Scientist: The target is a cupin domain-containing protein from Actinomycetes, possibly just one domain of it: LTSAVAQATPGGPGVTGKVLVQRTIGDRDYVLREVTIPPGQGTGWHYHDGTLYAYVKQGTLSHFDATCASDGVYDQGSSLQEPSGADHVHLGQNRGTTDVVLEVLYVLPHGAPFAEDAPNPGCTFQ

The starting design is a 66-residue minibinder: LRKVRVVVLVDKNGDDDDDDYEFLSKEYDEKTGKSKEEVLKKAEEKAKKLREQGYNPEIIVFEFEE

The predicted pose of the binder on its target:
Amino acid sequence: LTSAVAQATPGGPGVTGKVLVQRTIGDRDYVLREVTIPPGQGTGWHYHDGTLYAYVKQGTLSHFDATCASDGVYDQGSSLQEPSGADHVHLGQNRGTTDVVLEVLYVLPHGAPFAEDAPNPGCTFQ
Amino acid sequence: LRKVRVVVLVDKNGDDDDDDYEFLSKEYDEKTGKSKEEVLKKAEEKAKKLREQGYNPEIIVFEFEE
Repeated sequence: LTSAVAQATPGGPGVTGKVLVQRTIGDRDYVLREVTIPPGQGTGWHYHDGTLYAYVKQGTLSHFDATCASDGVYDQGSSLQEPSGADHVHLGQNRGTTDVVLEVLYVLPHGAPFAEDAPNPGCTFQ
Repeated sequence: LRKVRVVVLVDKNGDDDDDDYEFLSKEYDEKTGKSKEEVLKKAEEKAKKLREQGYNPEIIVFEFEE
């Protein structure tokens, strides 16, 4: 998967992703991927070229937008959506003590990477 | 182990954060007698309810080994 950005690069140490399955239907890639974020780590600031739908299987995901504000805290069993576009730079962090495990459906233009790296938008954390 | 994961996905017109989707439980294996048909039936029941509410849901089926 050399074309895929490794787990929301520059993600923290031990942040991993595993593609469970993917399908191309028309001009879209539908990818089901399991993302694991160890305690104290995060995804790095990034955006996507398509829409993501995530389900929190384990842990609590802290989520932030480019204004440096929390836009959600997602406990186990919660779902969230991440819109597409470079104007939706965001960050996920695991501020808890157990792994955060996400099951993520990516709905991407065919051939697009899982994420695009973005610089820190001016926040004191990442 | 062969698994089936079915996603019912809908964009609920509006700018709130409540896009409604559902990860239906995968079938564990053929030894338990669970089947793709049971998972699909649940997904279709969910989609039917969403259509009755005026939505246009999409059902996406994944089959994979885990």

How does it sit?

Colleague: All structures and binding effects here come from prediction rather than measurement. The binder lays its strands against the target's. Binder Phe62 touches target Val21, Arg23, Tyr30, Leu32 and Leu105, while binder Tyr21 and Phe23 lie against target Tyr53 and Tyr55, respectively. Binder Arg5 forms a salt bridge with target Glu103, and binder Val61 makes a backbone hydrogen bond to target Arg23.

Scientist: The first round changes the binder with arginine in place of Glu58 and asparagine in place of Phe64. Does it hold the target more tightly?

Colleague: Seemingly not; its predicted grip loosens, and no reliable pose emerges. Both positions are on the third strand, where Glu58 hydrogen-bonds to target Tyr30 and Phe64 covers target Leu20 and Val21. Polar asparagine probably suits that greasy patch poorly, though either change could be responsible. The starting design remains the parent sequence.

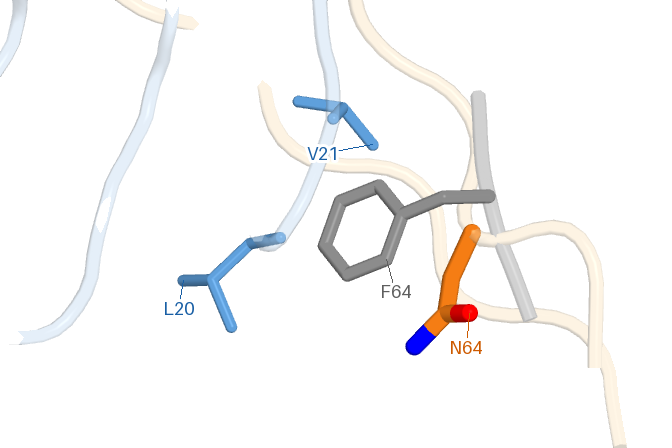
Asparagine in place of Phe64 near target Leu20 and Val21, with old side chains gray, new ones orange and target residues blue. Dashes in these pictures mark polar contacts in a single prediction; only those that persist from model to model count as bonds in the text.

Scientist: Is affinity likely to rise or fall with serine in place of Asp19, tyrosine in place of Ile60 and isoleucine in place of Phe62?

Colleague: It is predicted to fall, with the placement uncertain. Serine may be too short for Asp19's hydrogen bond to target Gln81, tyrosine may crowd target Tyr30, and isoleucine lacks Phe62's broad ring. None is kept.

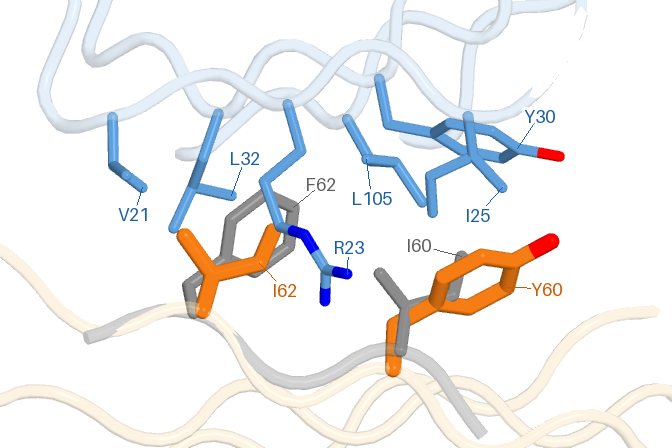
Isoleucine in place of Phe62 and tyrosine in place of Ile60, overlaid on the earlier pose near target Tyr30, Leu32 and Leu105.

Scientist: Would phenylalanine in place of Asp18 and tyrosine in place of Ser25 make binding worse or better?

Colleague: Better, by prediction. Neither original residue has a stable contact. Phe18, in a loop, now rests against target Arg28 and Val107 and makes a backbone hydrogen bond to target Tyr53. Tyr25, on the second strand, meets target Tyr55 and hydrogen-bonds to target Glu103. The rings plausibly bury unused surface, and both join the parent sequence.

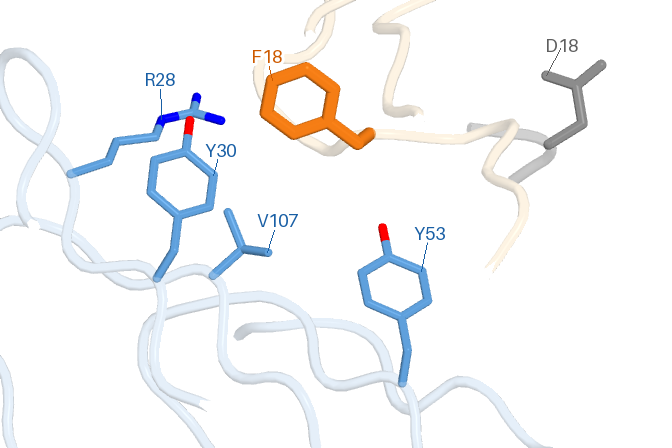
Phenylalanine in place of Asp18 near target Arg28, Tyr53 and Val107, with the old binder overlaid on the new pose.

Scientist: Are histidine in place of Phe18 and valine in place of Phe62 harmful or helpful?

Colleague: Very harmful, the prediction suggests, and it offers no dependable pose. Histidine is a more polar neighbor for target Val107, and valine probably cannot stretch from target Val21 to Leu105 as Phe62 does. Both are dropped.

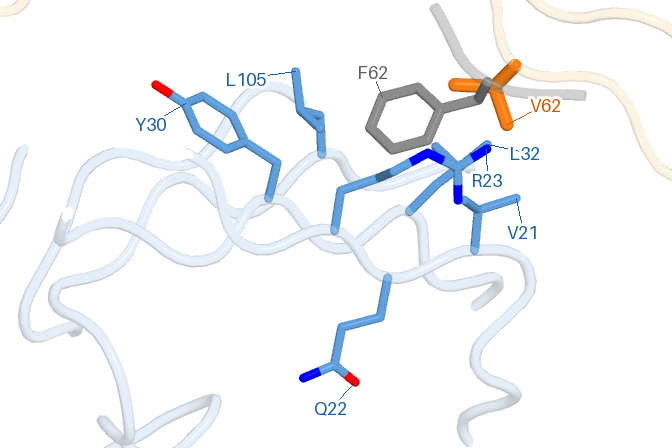
Valine in place of Phe62 near target Val21, Leu32 and Leu105.

Scientist: Tyrosine in place of Phe18, again with valine in place of Phe62, would impair recognition. True?

Colleague: True, predicted recognition suffers, and the pose is again unresolved. The loss is smaller, hinting that tyrosine imitates Phe18 better than histidine does. The shared valine is suspect but never appears alone. The parent sequence stands.

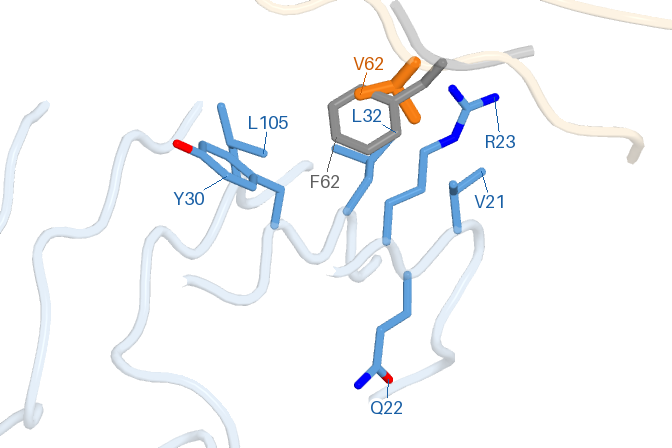
Valine in place of Phe62 beside target Val21, Tyr30 and Leu32.

Scientist: Does the binder hold tighter with tryptophan in place of both Tyr25 and Glu66?

Colleague: Apparently not; the modelled hold weakens, without a trustworthy pose. Tryptophan lacks the hydroxyl Tyr25 can offer target Glu103. Replacing terminal Glu66 removes repulsion from target Glu34 and Glu103, but also a salt bridge to target Lys57. Neither change stays.

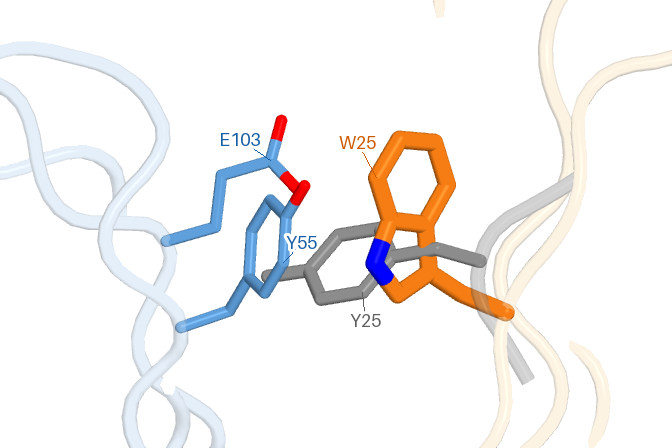
Tryptophan in place of Tyr25 near target Tyr55 and Glu103.

Scientist: Is affinity gained or lost with phenylalanine in place of Tyr21 and methionine in place of Glu58?

Colleague: Gained, in the prediction. On the second strand, Phe21 keeps contact with target Tyr53 and also reaches Ser79 and Leu80. Met58 trades the hydrogen bond to target Tyr30 for packing against it and Ile25. Better nonpolar burial may outweigh that lost bond and Val61's, which also disappears. Both changes carry forward.

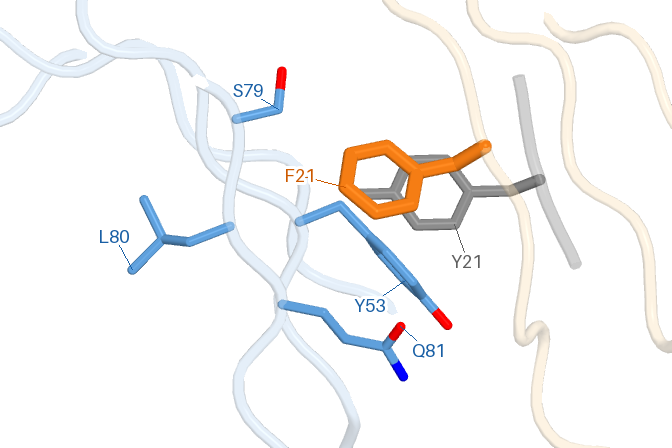
Phenylalanine in place of Tyr21 near target Tyr53, Ser79 and Leu80.

Scientist: Take isoleucine in place of Val7, glycine in place of Asp16, threonine in place of Ser35 and leucine in place of Ile60. Worse or better?

Colleague: Predicted binding is better. Leu60 keeps target Tyr30 and adds Leu105, perhaps because its branch lies farther from the backbone. First-strand Ile7 touches target Leu105 as valine does. Loop residue Gly16 retains the backbone hydrogen bond to target Arg28, while binder Asp17 takes over the salt bridge. Thr35 has no lasting contact. All four enter the parent sequence, sharing the credit.

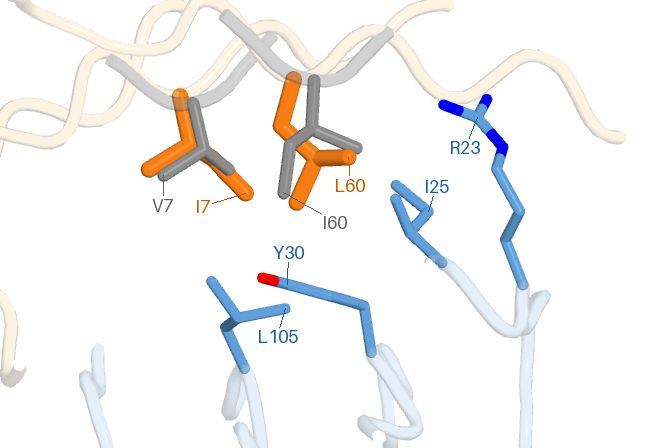
Leucine in place of Ile60 and isoleucine in place of Val7 near target Tyr30 and Leu105.

Scientist: Do proline in place of Leu60 and glutamine in place of Phe62 harm or help?

Colleague: They are predicted to do great harm, leaving no credible pose. Proline lacks the backbone NH used in strand pairing, and glutamine brings a polar amide to the patch around target Val21, Leu32 and Leu105. Either could undo the third strand's fit, and both are discarded.

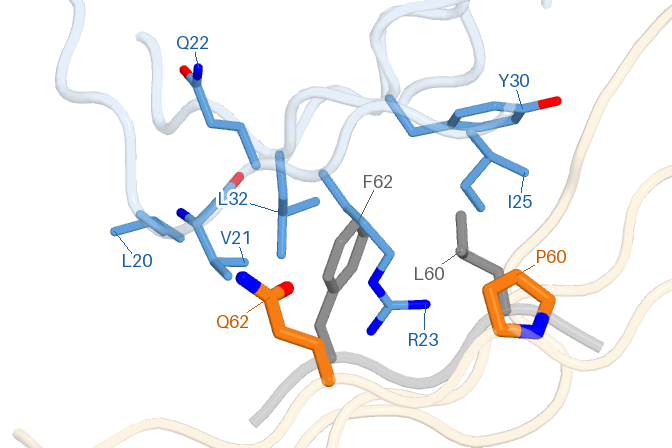
Glutamine in place of Phe62 and proline in place of Leu60, overlaid on the earlier pose near target Val21, Tyr30 and Leu32.

Scientist: Leucine in place of Phe21 with valine in place of Met58 would impair recognition. Is that true?

Colleague: True, and the computed loss is large. Leu21 touches target Tyr53 but misses Ser79 and Leu80, and Val58 loses target Tyr30. Both smaller side chains seem to fall short, so neither is adopted.

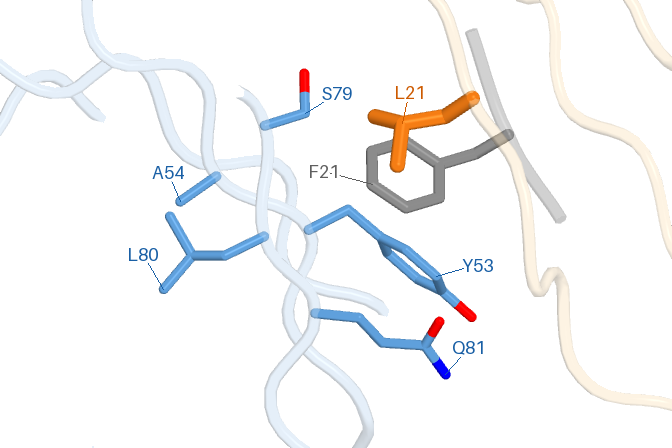
Leucine in place of Phe21 near target Tyr53, Ser79 and Leu80.

Scientist: Does the grip tighten with tyrosine in place of Phe21 and leucine in place of Tyr25?

Colleague: No, it is expected to loosen. Tyr21 preserves the ring's contacts and adds hydrogen bonds to the backbone of target Leu80 and Gln81. Leu25, however, loses target Tyr55 and Glu103, making it the likelier cause. The parent sequence is unchanged.

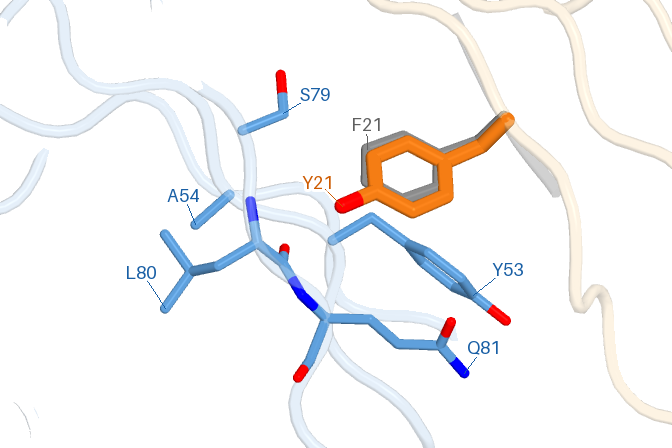
Tyrosine in place of Phe21 near target Tyr53, Leu80 and Gln81.

Scientist: Would affinity rise or fall with phenylalanine in place of Leu9, alongside leucine in place of Tyr25?

Colleague: It is predicted to fall sharply. On the first strand, Phe9 keeps target Leu105 but loses Tyr53. Leu25 reaches target Tyr55, though not Glu103. Binder Leu60 also leaves target Leu105, so the ring may disturb neighboring packing. Neither change is retained.

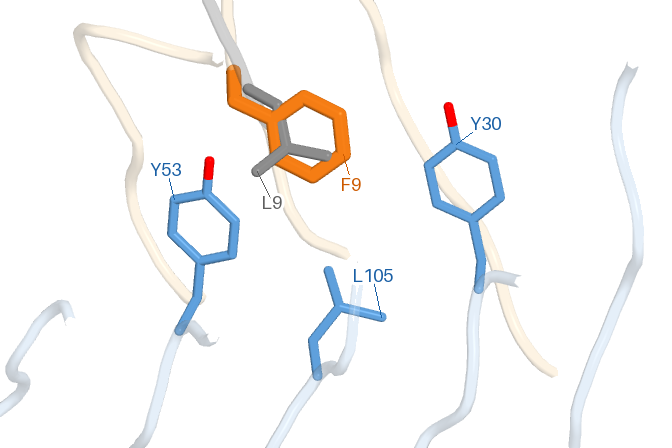
Phenylalanine in place of Leu9 near target Tyr53 and Leu105.

Scientist: Consider leucine in place of Phe21, methionine in place of Phe23, and isoleucine in place of both Leu60 and Phe64. Worse or better?

Colleague: Much worse, as modelled. Leu21 and Met23 lose stable contact, whereas the rings cover target Tyr53, Tyr55 and their neighbors. Ile60 gives up target Leu105, and Ile64 gives up target Leu32. That tyrosine-rich surface probably favors broad, flat partners. All four are set aside.

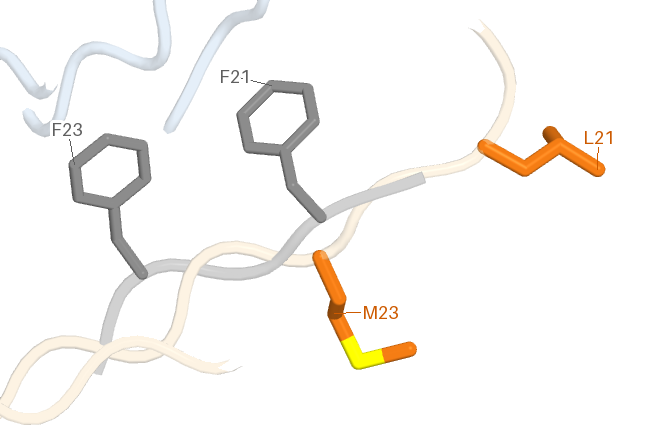
Leucine in place of Phe21 and methionine in place of Phe23, with the old binder overlaid on the new pose and no target residue close enough to draw.

Scientist: Are glutamate in place of Asp17, aspartate in place of Tyr28 and glutamine in place of Glu66 harmful or helpful?

Colleague: Helpful, according to the prediction. Neutral Gln66 removes a negative charge near target Glu34, which may ease repulsion. Glu17 loses the salt bridge to target Arg28, and helix position 28 makes no consistent contact either way. Elsewhere, binder Phe18 gains packing on target Tyr30 and Val107, and binder Lys26 meets target Tyr55 as Tyr25 leaves it. All three changes carry forward.

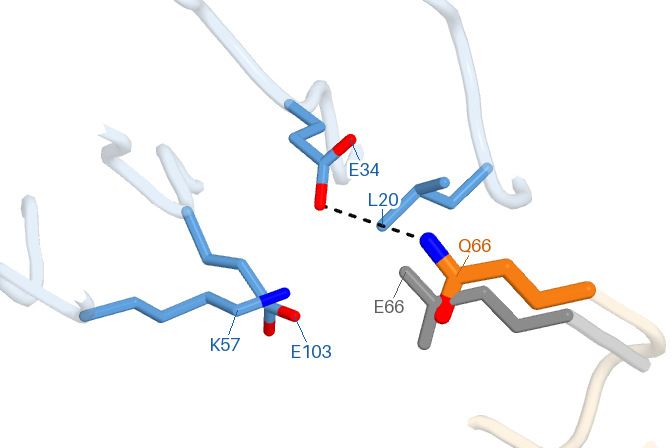
Glutamine in place of Glu66 near target Leu20 and Glu34.

Scientist: Asparagine in place of Asp19, arginine in place of Lys26, and methionine in place of both Leu60 and Phe64 would impair recognition. True?

Colleague: True, severely so in the prediction. Arg26 loses target Tyr55, Met60 shifts from target Leu105 toward Arg23 and Ile25, and Met64 loses target Val21. Position 19 only grazes target Gln81 either way. Flexible methionines may fill these spots less snugly. The parent sequence stays.

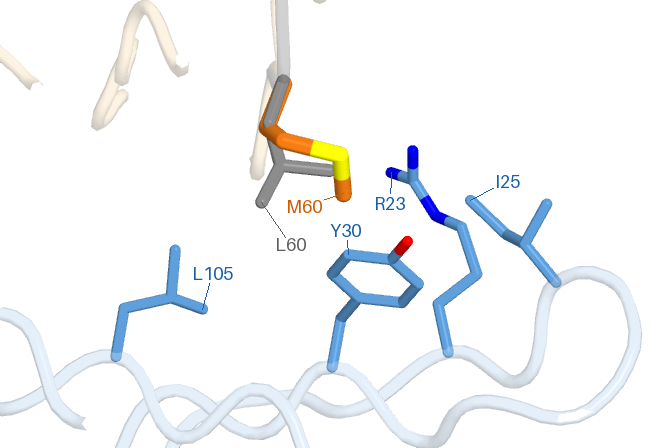
Methionine in place of Leu60 near target Arg23, Ile25, Tyr30 and Leu105.

Scientist: Does it hold tighter with glutamate in place of Lys31, leucine in place of Lys34 and tyrosine in place of Glu65?

Colleague: Seemingly not; the computed grip slackens. These helix, loop and strand positions have no persistent target contact before or after, so contacts don't explain it. None is kept.

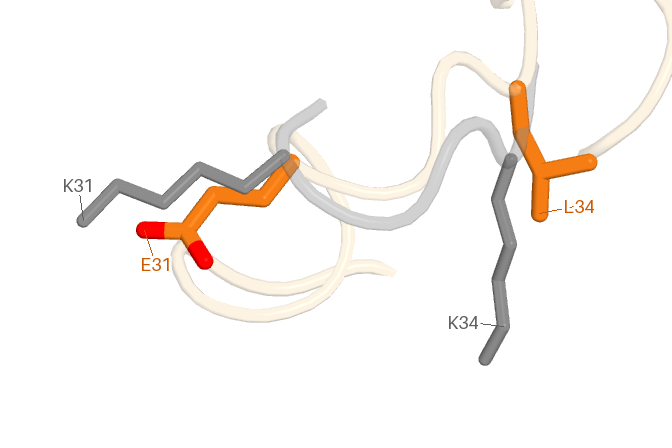
Glutamate in place of Lys31 and leucine in place of Lys34, with no target residue near enough to draw.

Scientist: Is affinity gained or lost with glutamine in place of both Glu27 and Glu63, tyrosine in place of Met58 and leucine in place of Phe62?

Colleague: A large loss is predicted. Leu62 keeps only target Val21 and Leu32, probably for lack of reach. Loop residue Gln27 forfeits a salt bridge to target Lys57, and Tyr58 merely brushes target Tyr30. Position 63 remains peripheral. These changes are dropped.

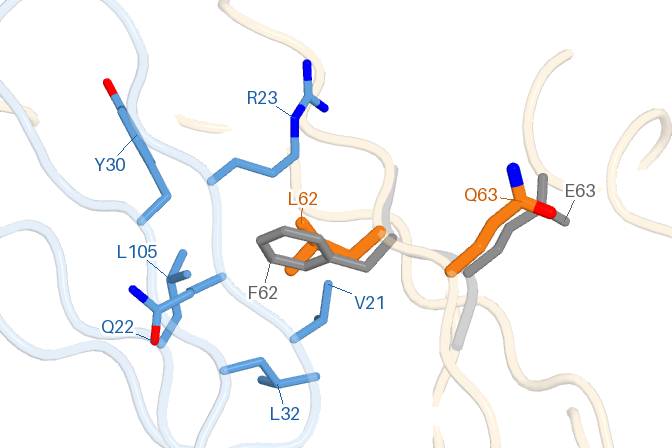
Leucine in place of Phe62 and glutamine in place of Glu63 near target Val21, Tyr30 and Leu32.

Scientist: Which design comes out best overall?

Colleague: The parent sequence from round fourteen, predicted to bind far better than the start, with a confidently modelled interface: LRKVRVIVLVDKNGDGEFDDFEFLYKEDDEKTGKTKEEVLKKAEEKAKKLREQGYNPMILVFEFEQ

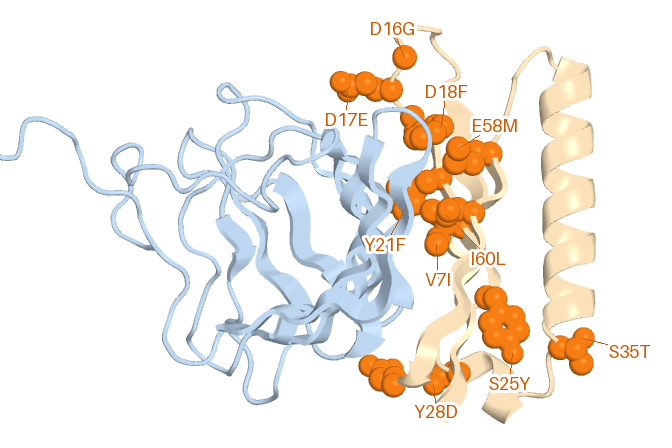
The final complex, with the target pale blue, the binder pale orange and side chains differing from the start as orange spheres.

Scientist: What does this target want from a binder?

Colleague: The predictions favor broad nonpolar coverage of its strands, though grouped changes leave individual contributions uncertain. Binder Phe62 and Phe64 cover the patch around target Val21 and Leu32. Binder Phe18, Phe21 and Phe23 gather around target Tyr53, with tyrosine also plausible at 21. Binder Leu9, Met58 and Leu60 supply aliphatic packing around target Tyr30 and Leu105.

At the edges, they favor tyrosine at binder 25, Arg5 paired with target Glu103, Glu27 paired with target Lys57, and perhaps a neutral residue at 66. Backbone hydrogen bonds join binder Gly16 and Val61 to target Arg28 and Arg23, respectively.

They argue against smaller or nonaromatic replacements for the phenylalanines, especially at 21 and 62, and against proline in the third strand. Extra bulk is no general remedy, since variants with larger rings at 9, 25, 58 or 60 are also predicted to bind less well.